# Changes to a nanobody designed against a minor tail protein

The target, a minor tail protein or possibly one domain of it: MTILAKFEKQPADVQDYNIDYNEWLAGLEDTAPGPATPTNMRVVAEAGITVDRYTLVQGVATVWLSGGTDGQSYKVTVTVTTVGGRTKQAEIKVKVKEY

The starting nanobody, numbered sequentially along the chain rather than by an antibody scheme: QVQLVESGGGLVQAGGSLRLSCAASGRTDSIGYMGWFRQAPGKEREFVAVVDWDDGDTDYAHSVKGRFTISRDNAKNTVYLQMNSLKPEDTAVYYCAVILWGSSSLNPYYWGQGTQVTVSS

Predicted structure:
């Protein structure tokens, strides 16, 4: 688990967050995954925040999040699998803050 | 934007200990994580340890769990790596890394210049 990120959102925001896997992919003799499928991309979020949808385009994972409680942080784990079957996990932490 | 200065590397016999330090300067108000990676000759850079700059949560590579401890001093913008029970396979250049808070896209990691750790038999 070598990809880490932190983001903020307000409780009412429905916001996309981008995770770029291309540095990892560039180090491989492998084919980057195509559009997101249950096989090549998995998104798991801690309870209290909602994963509305996700995409995978040209090595960039995009995850749409809604909800969360002011003052709380939530972990969202995003795992991408290459055509060759190699996986990389990113763990993002989303801090929910009302401004 | 962020400058990182590592120190504390050196030559040590197997079973010994070293403590690495990394001080951050510049845009330190946006630090999200600080951590350590290492690169042995002929190998790719690999994750070693990370600390969440806000809540202090830590994570470790499996190969160093129980032997290495990462810690932070937020007042000094400094992260430490206590390395105990060192093995020859721990020999590498150790790099400090900073991951900044992002808005909706991942920021790149910021890297120090590295400090050599050599563990002899």
């Amino acid at each position: 688990m070598t990809i880490l990120a932190k983001f903020e959102k307000q409780p009412a925001d429905v916001q996309d967050y981008n995770i770029d896997y291309n540095e990892w992919l560039a180090g491989l003799e492998d084919t980057a995954p195509g559009p997101a499928t249950p096989t090549n991309m998995r998104v798991v979020a801690e309870a209290g925040i909602t994963v509305d949808r996700y995409t995978l385009v040209q090595g960039v994972a995009t995850v749409w999040l809604s909800g969360g409680t002011d003052g709380q942080s939530y972990k969202v784990t995003v795992t991408v699998t290459t055509v060759g079957g190699r996986t990389k996990q990113a763990e993002i932490k989303v801090k929910v803050k009302e401004y | 934007q962020v400058q990182l200065v590592e120190s504390g590397g050196g030559l040590v016999q197997a079973g010994g200990s070293l403590r690495l330090s990394c001080a951050a300067s510049g845009r330190t108000d946006s630090i999200g994580y600080m951590g350590w990676f290492r690169q042995a000759p002929g190998k790719e850079r690999e994750f070693v340890a990370v600390v969440d700059w806000d809540d202090g949560d830590t994570d470790y590579a499996h190969s160093v769990k129980g032997r290495f401890t990462i810690s932070r001093d937020n007042a000094k913008n400094t992260v430490y790596l206590q390395m105990n029970s060192l093995k020859p396979e721990d020999t590498a250049v150790y790099y400090c890394a900073v991951i900044l808070w992002g808005s909706s896209s991942l920021n790149p990691y910021y890297w120090g210049q590295g400090t050599q750790v050599t563990v002899s038999s």

All structures and binding outcomes here are predictions from modeled interfaces, not measurements.

Trial 1. The changes are G32S in CDR1 and D55T in CDR2. The binder's G32 hydrogen-bonds through its backbone to target K6, and D55 forms a salt bridge with target K93. According to the prediction, the variant binds far worse than the starting design. It has no reliable pose. Serine may fit poorly beside K6, and threonine cannot supply the charge for a salt bridge, but either change could be responsible.

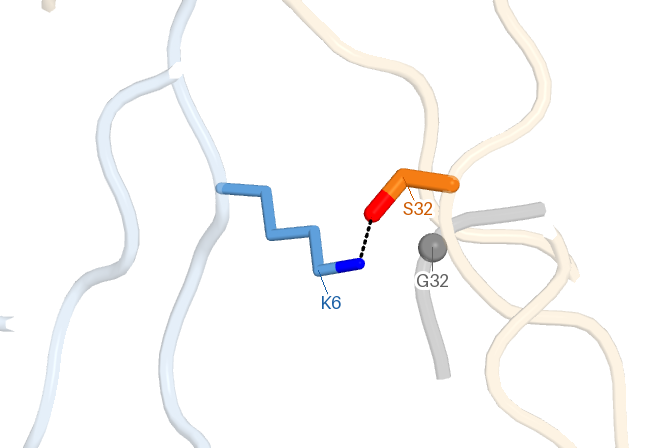
G32S beside target K6, with the old side chain in gray, the new one in orange and target residues in blue. Only one of the repeated predictions is pictured each time, with dashes for its possible hydrogen bonds; the discussion ignores those that don't recur across predictions.

Trial 2. Y33N changes a CDR1 tyrosine that packs against target L4 and K6. The predicted interaction loses strength against the best design so far, still the starting sequence. The model cannot place this variant with confidence. A small, polar asparagine probably fails to replace the broad ring lying against the leucine and the lysine's hydrocarbon stem.

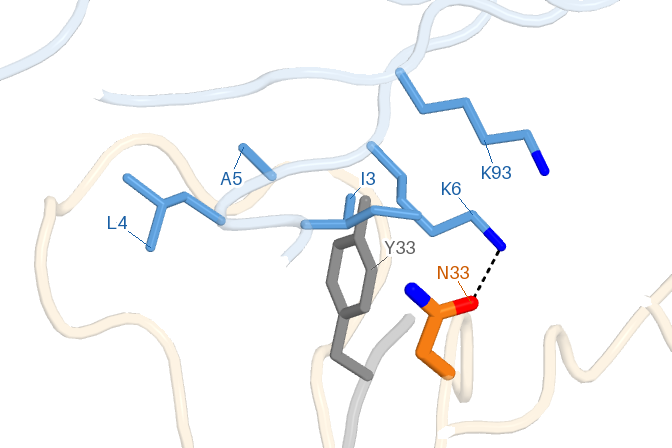
Y33N with target L4, A5, K6 and K93.

Trial 3. G32A is paired with P108W in CDR3. G32 has its backbone hydrogen bond to target K6, while P108 makes no lasting contact. Placed in the best design so far, the pair shifts predicted binding favorably, and both changes are carried forward. A32 keeps the hydrogen bond and also packs on K6. W108 has no stable contact, but the binder's framework residue F47 now rests on target M1. The added methyl group plausibly fills a small gap, though neither change is tested alone.

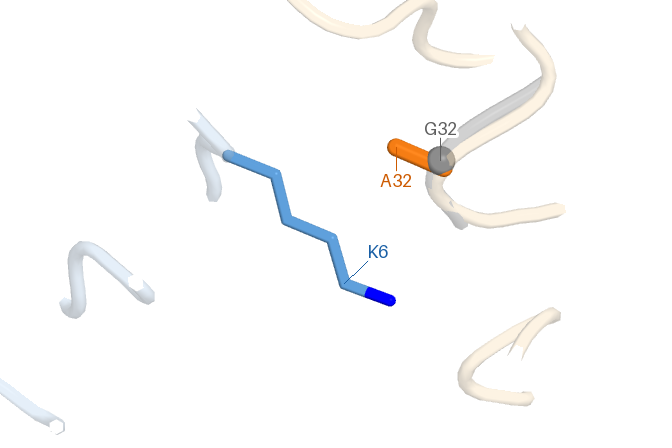
G32A beside target K6.

Trial 4. A32L enlarges the alanine that hydrogen-bonds to target K6 and packs against it. Computationally, the variant binds far less favorably than the best design so far. No dependable pose emerges. A site that accepts glycine and alanine probably lacks room for leucine's branched side chain.

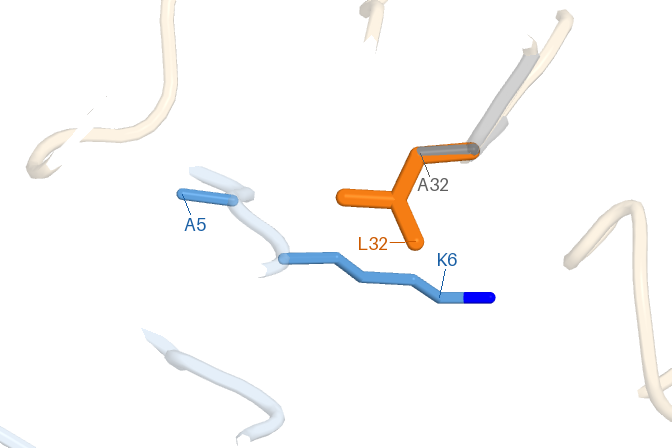
A32L laid onto the earlier pose, with target A5 and K6.

Trial 5. S105A and Y109N both alter CDR3. S105 grazes target F7 and N18, and Y109 now only brushes target M1 and L4. The predicted effect relative to the best design so far is about neutral. The pose shifts, leaving A105 in faint contact with target D20 and N109 without a regular partner. Neither original side chain appears to contribute much.

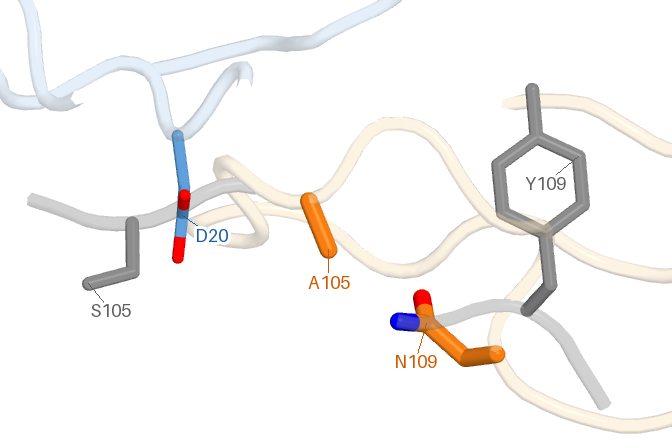
S105A and Y109N near target D20, with the old binder laid onto the new pose.

Trial 6. Y33W comes with N107S in CDR3. Y33 lies against target L4 and K6, while N107 has no persistent contact. The variant is predicted to bind far worse than the best design so far, and its pose is unresolved. Since asparagine at 33 also fares poorly, the site may need tyrosine's particular size and shape. An effect of N107S on the loop cannot be excluded.

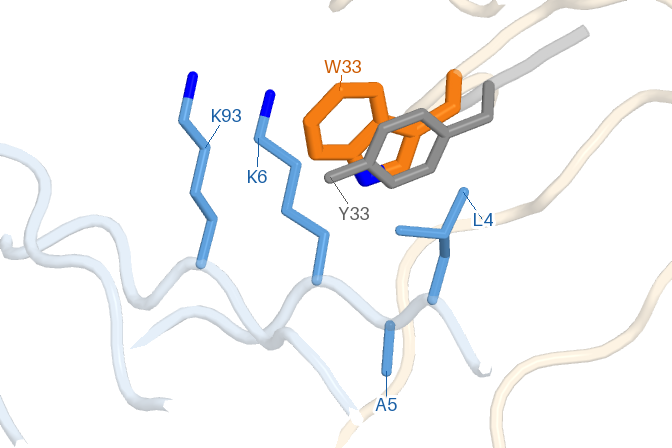
Y33W with target L4, A5, K6 and K93.

Trial 7. D55L and L106E replace the aspartate paired with target K93 and a CDR3 leucine packed on target I19. The modeled interaction loses much of the strength of the best design so far. The variant finds no convincing pose. Leucine cannot form the salt bridge, and glutamate would bring a negative charge near I19 and the target's acidic D20. Either could account for the loss.

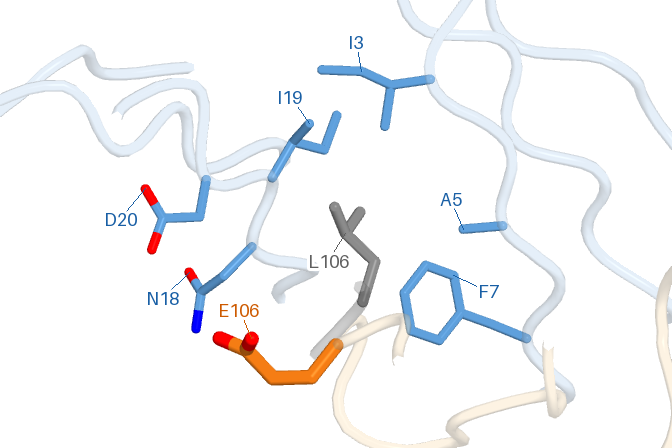
L106E laid onto the earlier pose, with target I3, N18, I19 and D20.

Trial 8. G102I and S105L add bulk to CDR3. G102 shares a backbone-to-backbone hydrogen bond with target K6, while S105 lightly touches target F7 and N18. Together the changes shift predicted binding sharply downward from the best design so far, and no pose is trustworthy. Isoleucine at 102 is the likelier cause, because close backbone pairing may depend on glycine's compactness and flexibility, but the change is not isolated.

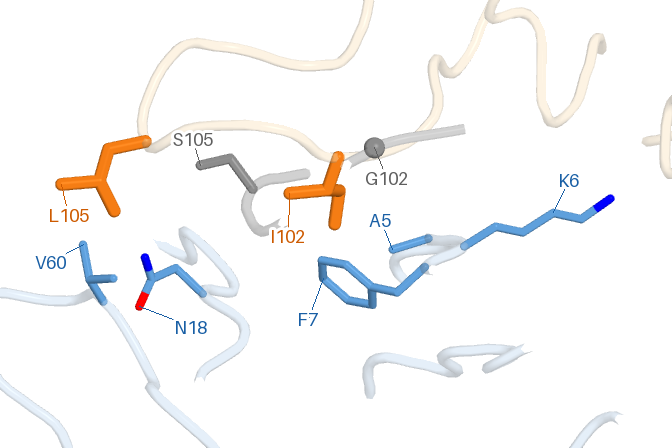
G102I and S105L with target A5, K6, F7 and N18.

Trial 9. S105T adds a methyl group to the serine that skims target F7 and N18. In the computation, the variant binds comparably to the best design so far. Threonine makes the same faint contacts, which suggests that this position is peripheral.

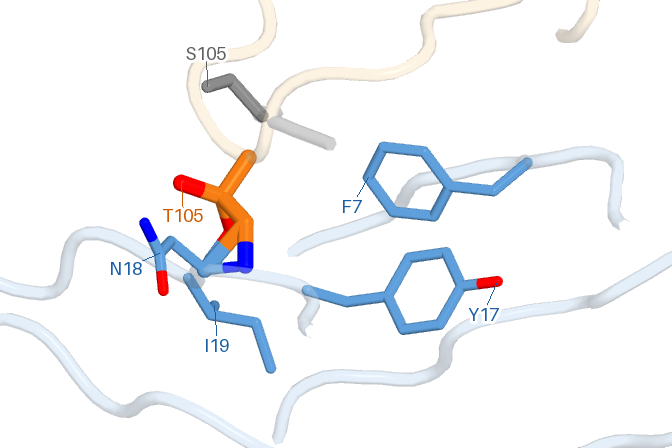
S105T with target F7, Y17, N18 and I19.

Trial 10. S105Y and Y109W place larger aromatics at two marginal contacts, S105 by target F7 and N18, and Y109 by target M1 and L4. The pair has essentially no predicted effect against the best design so far. Y105 packs on N18 and W109 on M1, yet the extra contact brings no evident gain. The room for tyrosine at 105 adds to the suspicion that G102I causes the loss in trial 8.

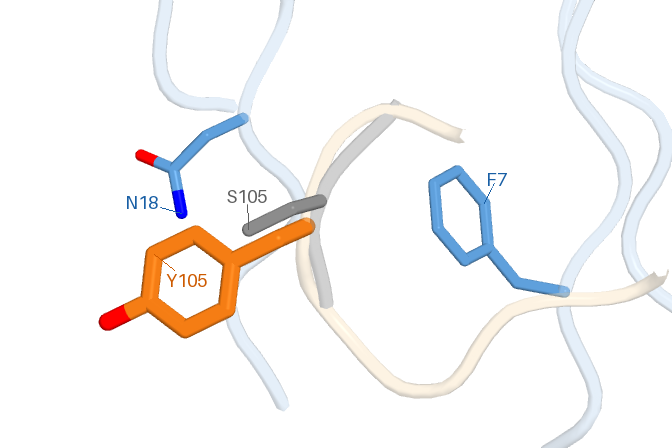
S105Y with target F7 and N18.

Trial 11. D57T removes a CDR2 charge that only just reaches target K93. By the prediction, the variant binds much like the best design so far. T57 has no consistent contact. The aspartate is probably dispensable because the binder's D52 and D55 already engage that lysine.

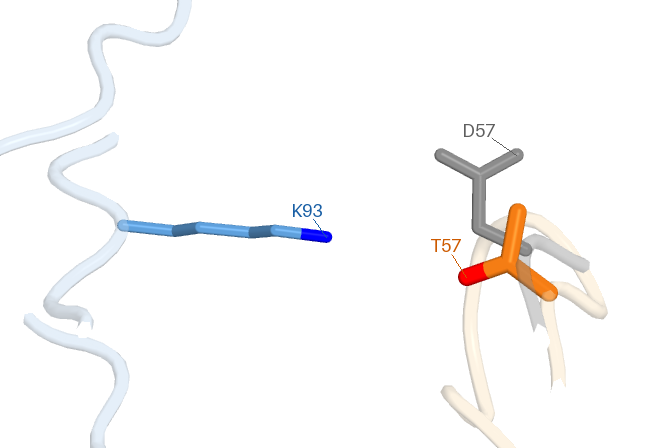
D57T near target K93.

Trial 12. The changes are S104W and L106I in CDR3. S104 pairs its backbone with that of target N18, and L106 rests on target I19. The predicted interaction keeps roughly the strength of the best design so far. W104 brushes target F7 and the stretch from Q15 to N18, while I106 grazes N18. Several light contacts may offset the lost hydrogen bond and packing.

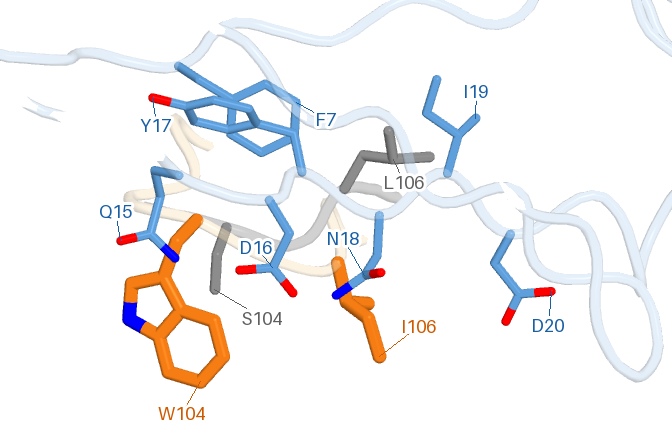
S104W and L106I with target F7 and Q15 through D20.

Trial 13. W101I changes a CDR3 tryptophan that packs against target K6, F7, E8 and K95. Placed in the best design so far, it shifts predicted binding favorably and is carried forward. I101 retains the contacts with K6, F7 and E8, while the binder's D54 now packs on K95 and forms a salt bridge with it. The smaller side chain apparently preserves the useful packing and frees the lysine to meet a charged partner.

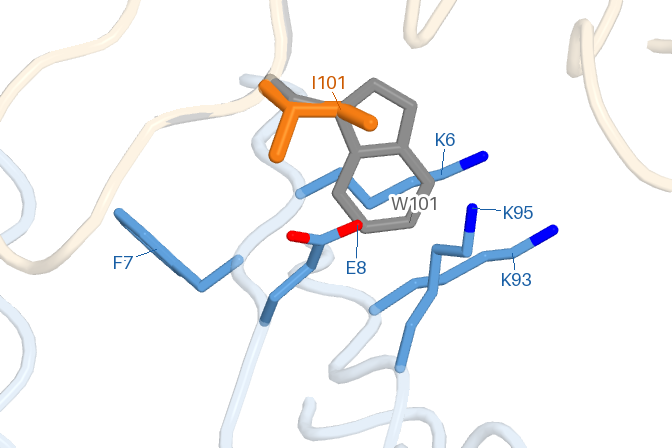
W101I with target K6, F7, E8, K93 and K95.

Trial 14. S103P changes a CDR3 serine in light contact with target F7, E8, Q15 and Y17. Computationally, the variant binds about as well as the best design so far. Proline still brushes F7, E8 and Y17. The loop seems to accept a restricted backbone here without profiting from it.

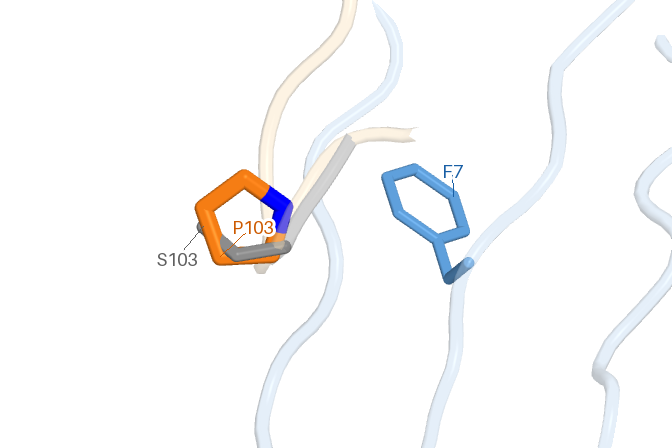
S103P beside target F7.

Trial 15. I99G and S103T both lie in CDR3. I99 at this stage touches target L4 only lightly, and S103 grazes target F7, E8, Q15 and Y17. The predicted effect is unfavorable relative to the best design so far. G99 loses touch with the target, T103 keeps the serine's contacts, and the binder's D54 no longer packs on target K95. Since 103 tolerates proline, the likelier explanation is that glycine at 99 loosens the base of the loop, though the two effects are not separated.

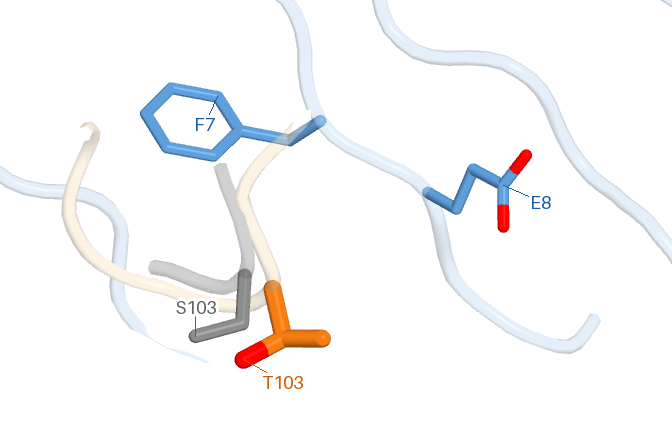
S103T with target F7 and E8.

Trial 16. L100Q accompanies S104T in CDR3. L100 skims target K6, while S104 packs on target Y17 and pairs with the backbone of target N18. The variant is predicted to bind about the same as the best design so far. Neither new residue holds a contact, and the binder's N107 loses its packing on target A5. The contacts do not explain why these losses cost so little.

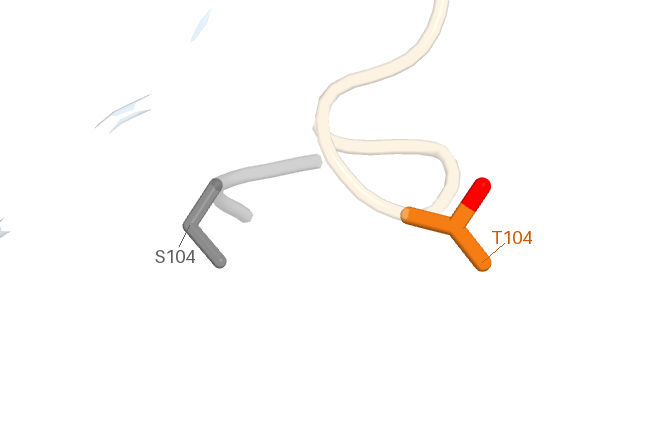
S104T, with the old binder laid onto the new pose and no target residue close enough to draw.

Trial 17. L106G and Y109D remove two large CDR3 side chains. L106 by now has no stable contact, and Y109 just brushes target M1 and L4. The modeled interaction gains greatly in strength over the best design so far, and both changes are carried forward. G106 lightly touches target I3 and D20, while D109 has no regular partner. The binder's S104 moves its backbone pairing from target N18 to D20, and now packs on N18 and hydrogen-bonds to its backbone. Packing is lost between binder F37 and target M1, and between binder N107 and target A5. Glycine may let the loop settle differently along the target's strand, but the gain belongs to the pair.

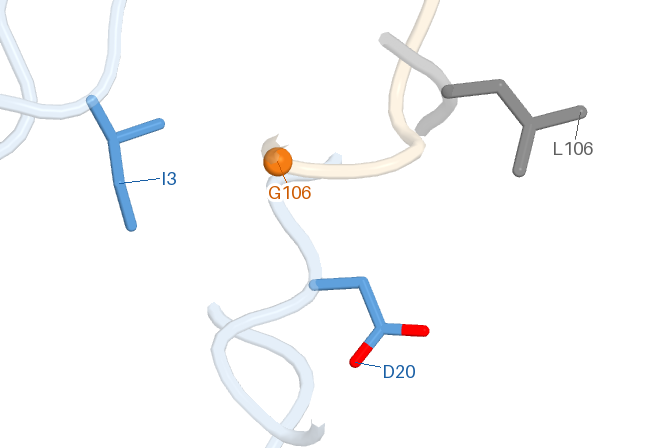
L106G near target I3 and D20, with the old binder laid onto the new pose.

Trial 18. Y33G is combined with S104T. Y33 packs on target L4 and K6, and S104 hydrogen-bonds to the backbones of target N18 and D20. Placed in the best design so far, the pair shifts predicted binding steeply downward, leaving no credible pose. Loss of the ring fits the other results at 33. S104T may also contribute, since its earlier tolerance comes from a design in which the serine has different contacts.

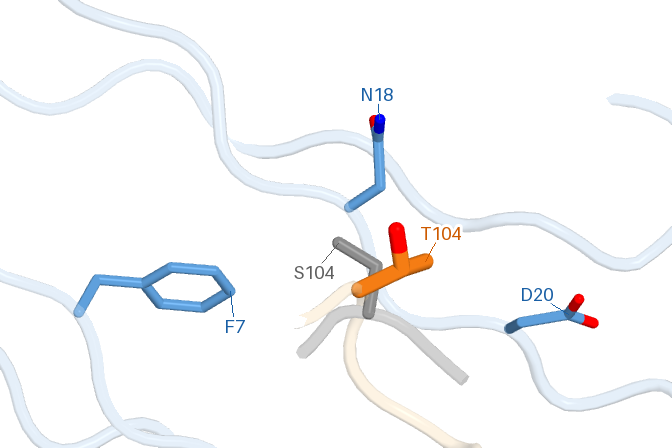
S104T with target F7, N18 and D20.

Trial 19. L100E puts a negative charge in place of a leucine that grazes target K6. The computed binding is comparable to that of the best design so far. E100 likewise only grazes the lysine and forms no salt bridge, suggesting that an opposite charge adds little unless it is well positioned.

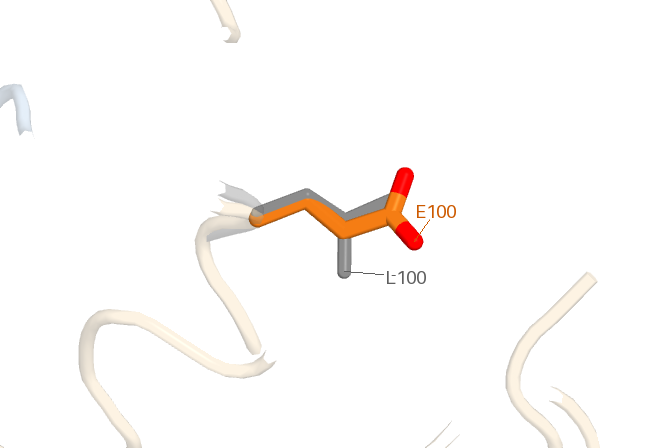
L100E, with no target residue close enough to draw.

The best design overall comes from trial 17 and carries G32A, W101I, L106G, P108W and Y109D. It has a confidently modeled interface and is predicted to bind far better than the starting nanobody.

Its sequence: QVQLVESGGGLVQAGGSLRLSCAASGRTDSIAYMGWFRQAPGKEREFVAVVDWDDGDTDYAHSVKGRFTISRDNAKNTVYLQMNSLKPEDTAVYYCAVILIGSSSGNWDYWGQGTQVTVSS

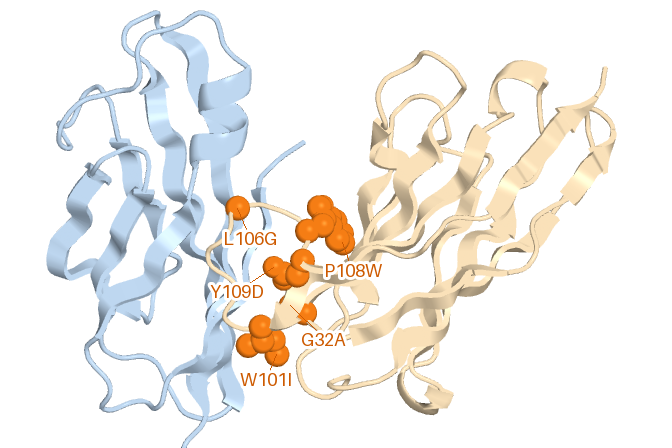
The whole final complex, with the target in pale blue, the binder in pale orange and the side chains that differ from the start as orange spheres.

The predictions favor a binder that fits closely around the target's strand from L4 to E8, especially K6. This calls for a very small residue at binder position 32, tyrosine at 33, and probably glycine at 102 for backbone pairing. Isoleucine is preferred to tryptophan at 101. The binder's V50 and I99 add nonpolar packing on target L4, while F47 and W108 cover target M1.

The target's lysines are matched by aspartates in CDR2: D52 pairs with K6 and K93, D54 with K6 and K95, and D55 with K93. In CDR3, the favored combination of G106 and D109 accompanies an arrangement in which S104 hydrogen-bonds to the backbones of target N18 and D20, and N107 to target E23.

The predictions argue against bulk at binder position 32 and against replacing Y33. From paired changes only, they also caution against removing the charge at 55, enlarging 102 or stripping the side chain from 99. The changes tried at 57, 100, 103 and 105 bring no predicted gain, so extra surface or charge at these marginal contacts appears to offer little.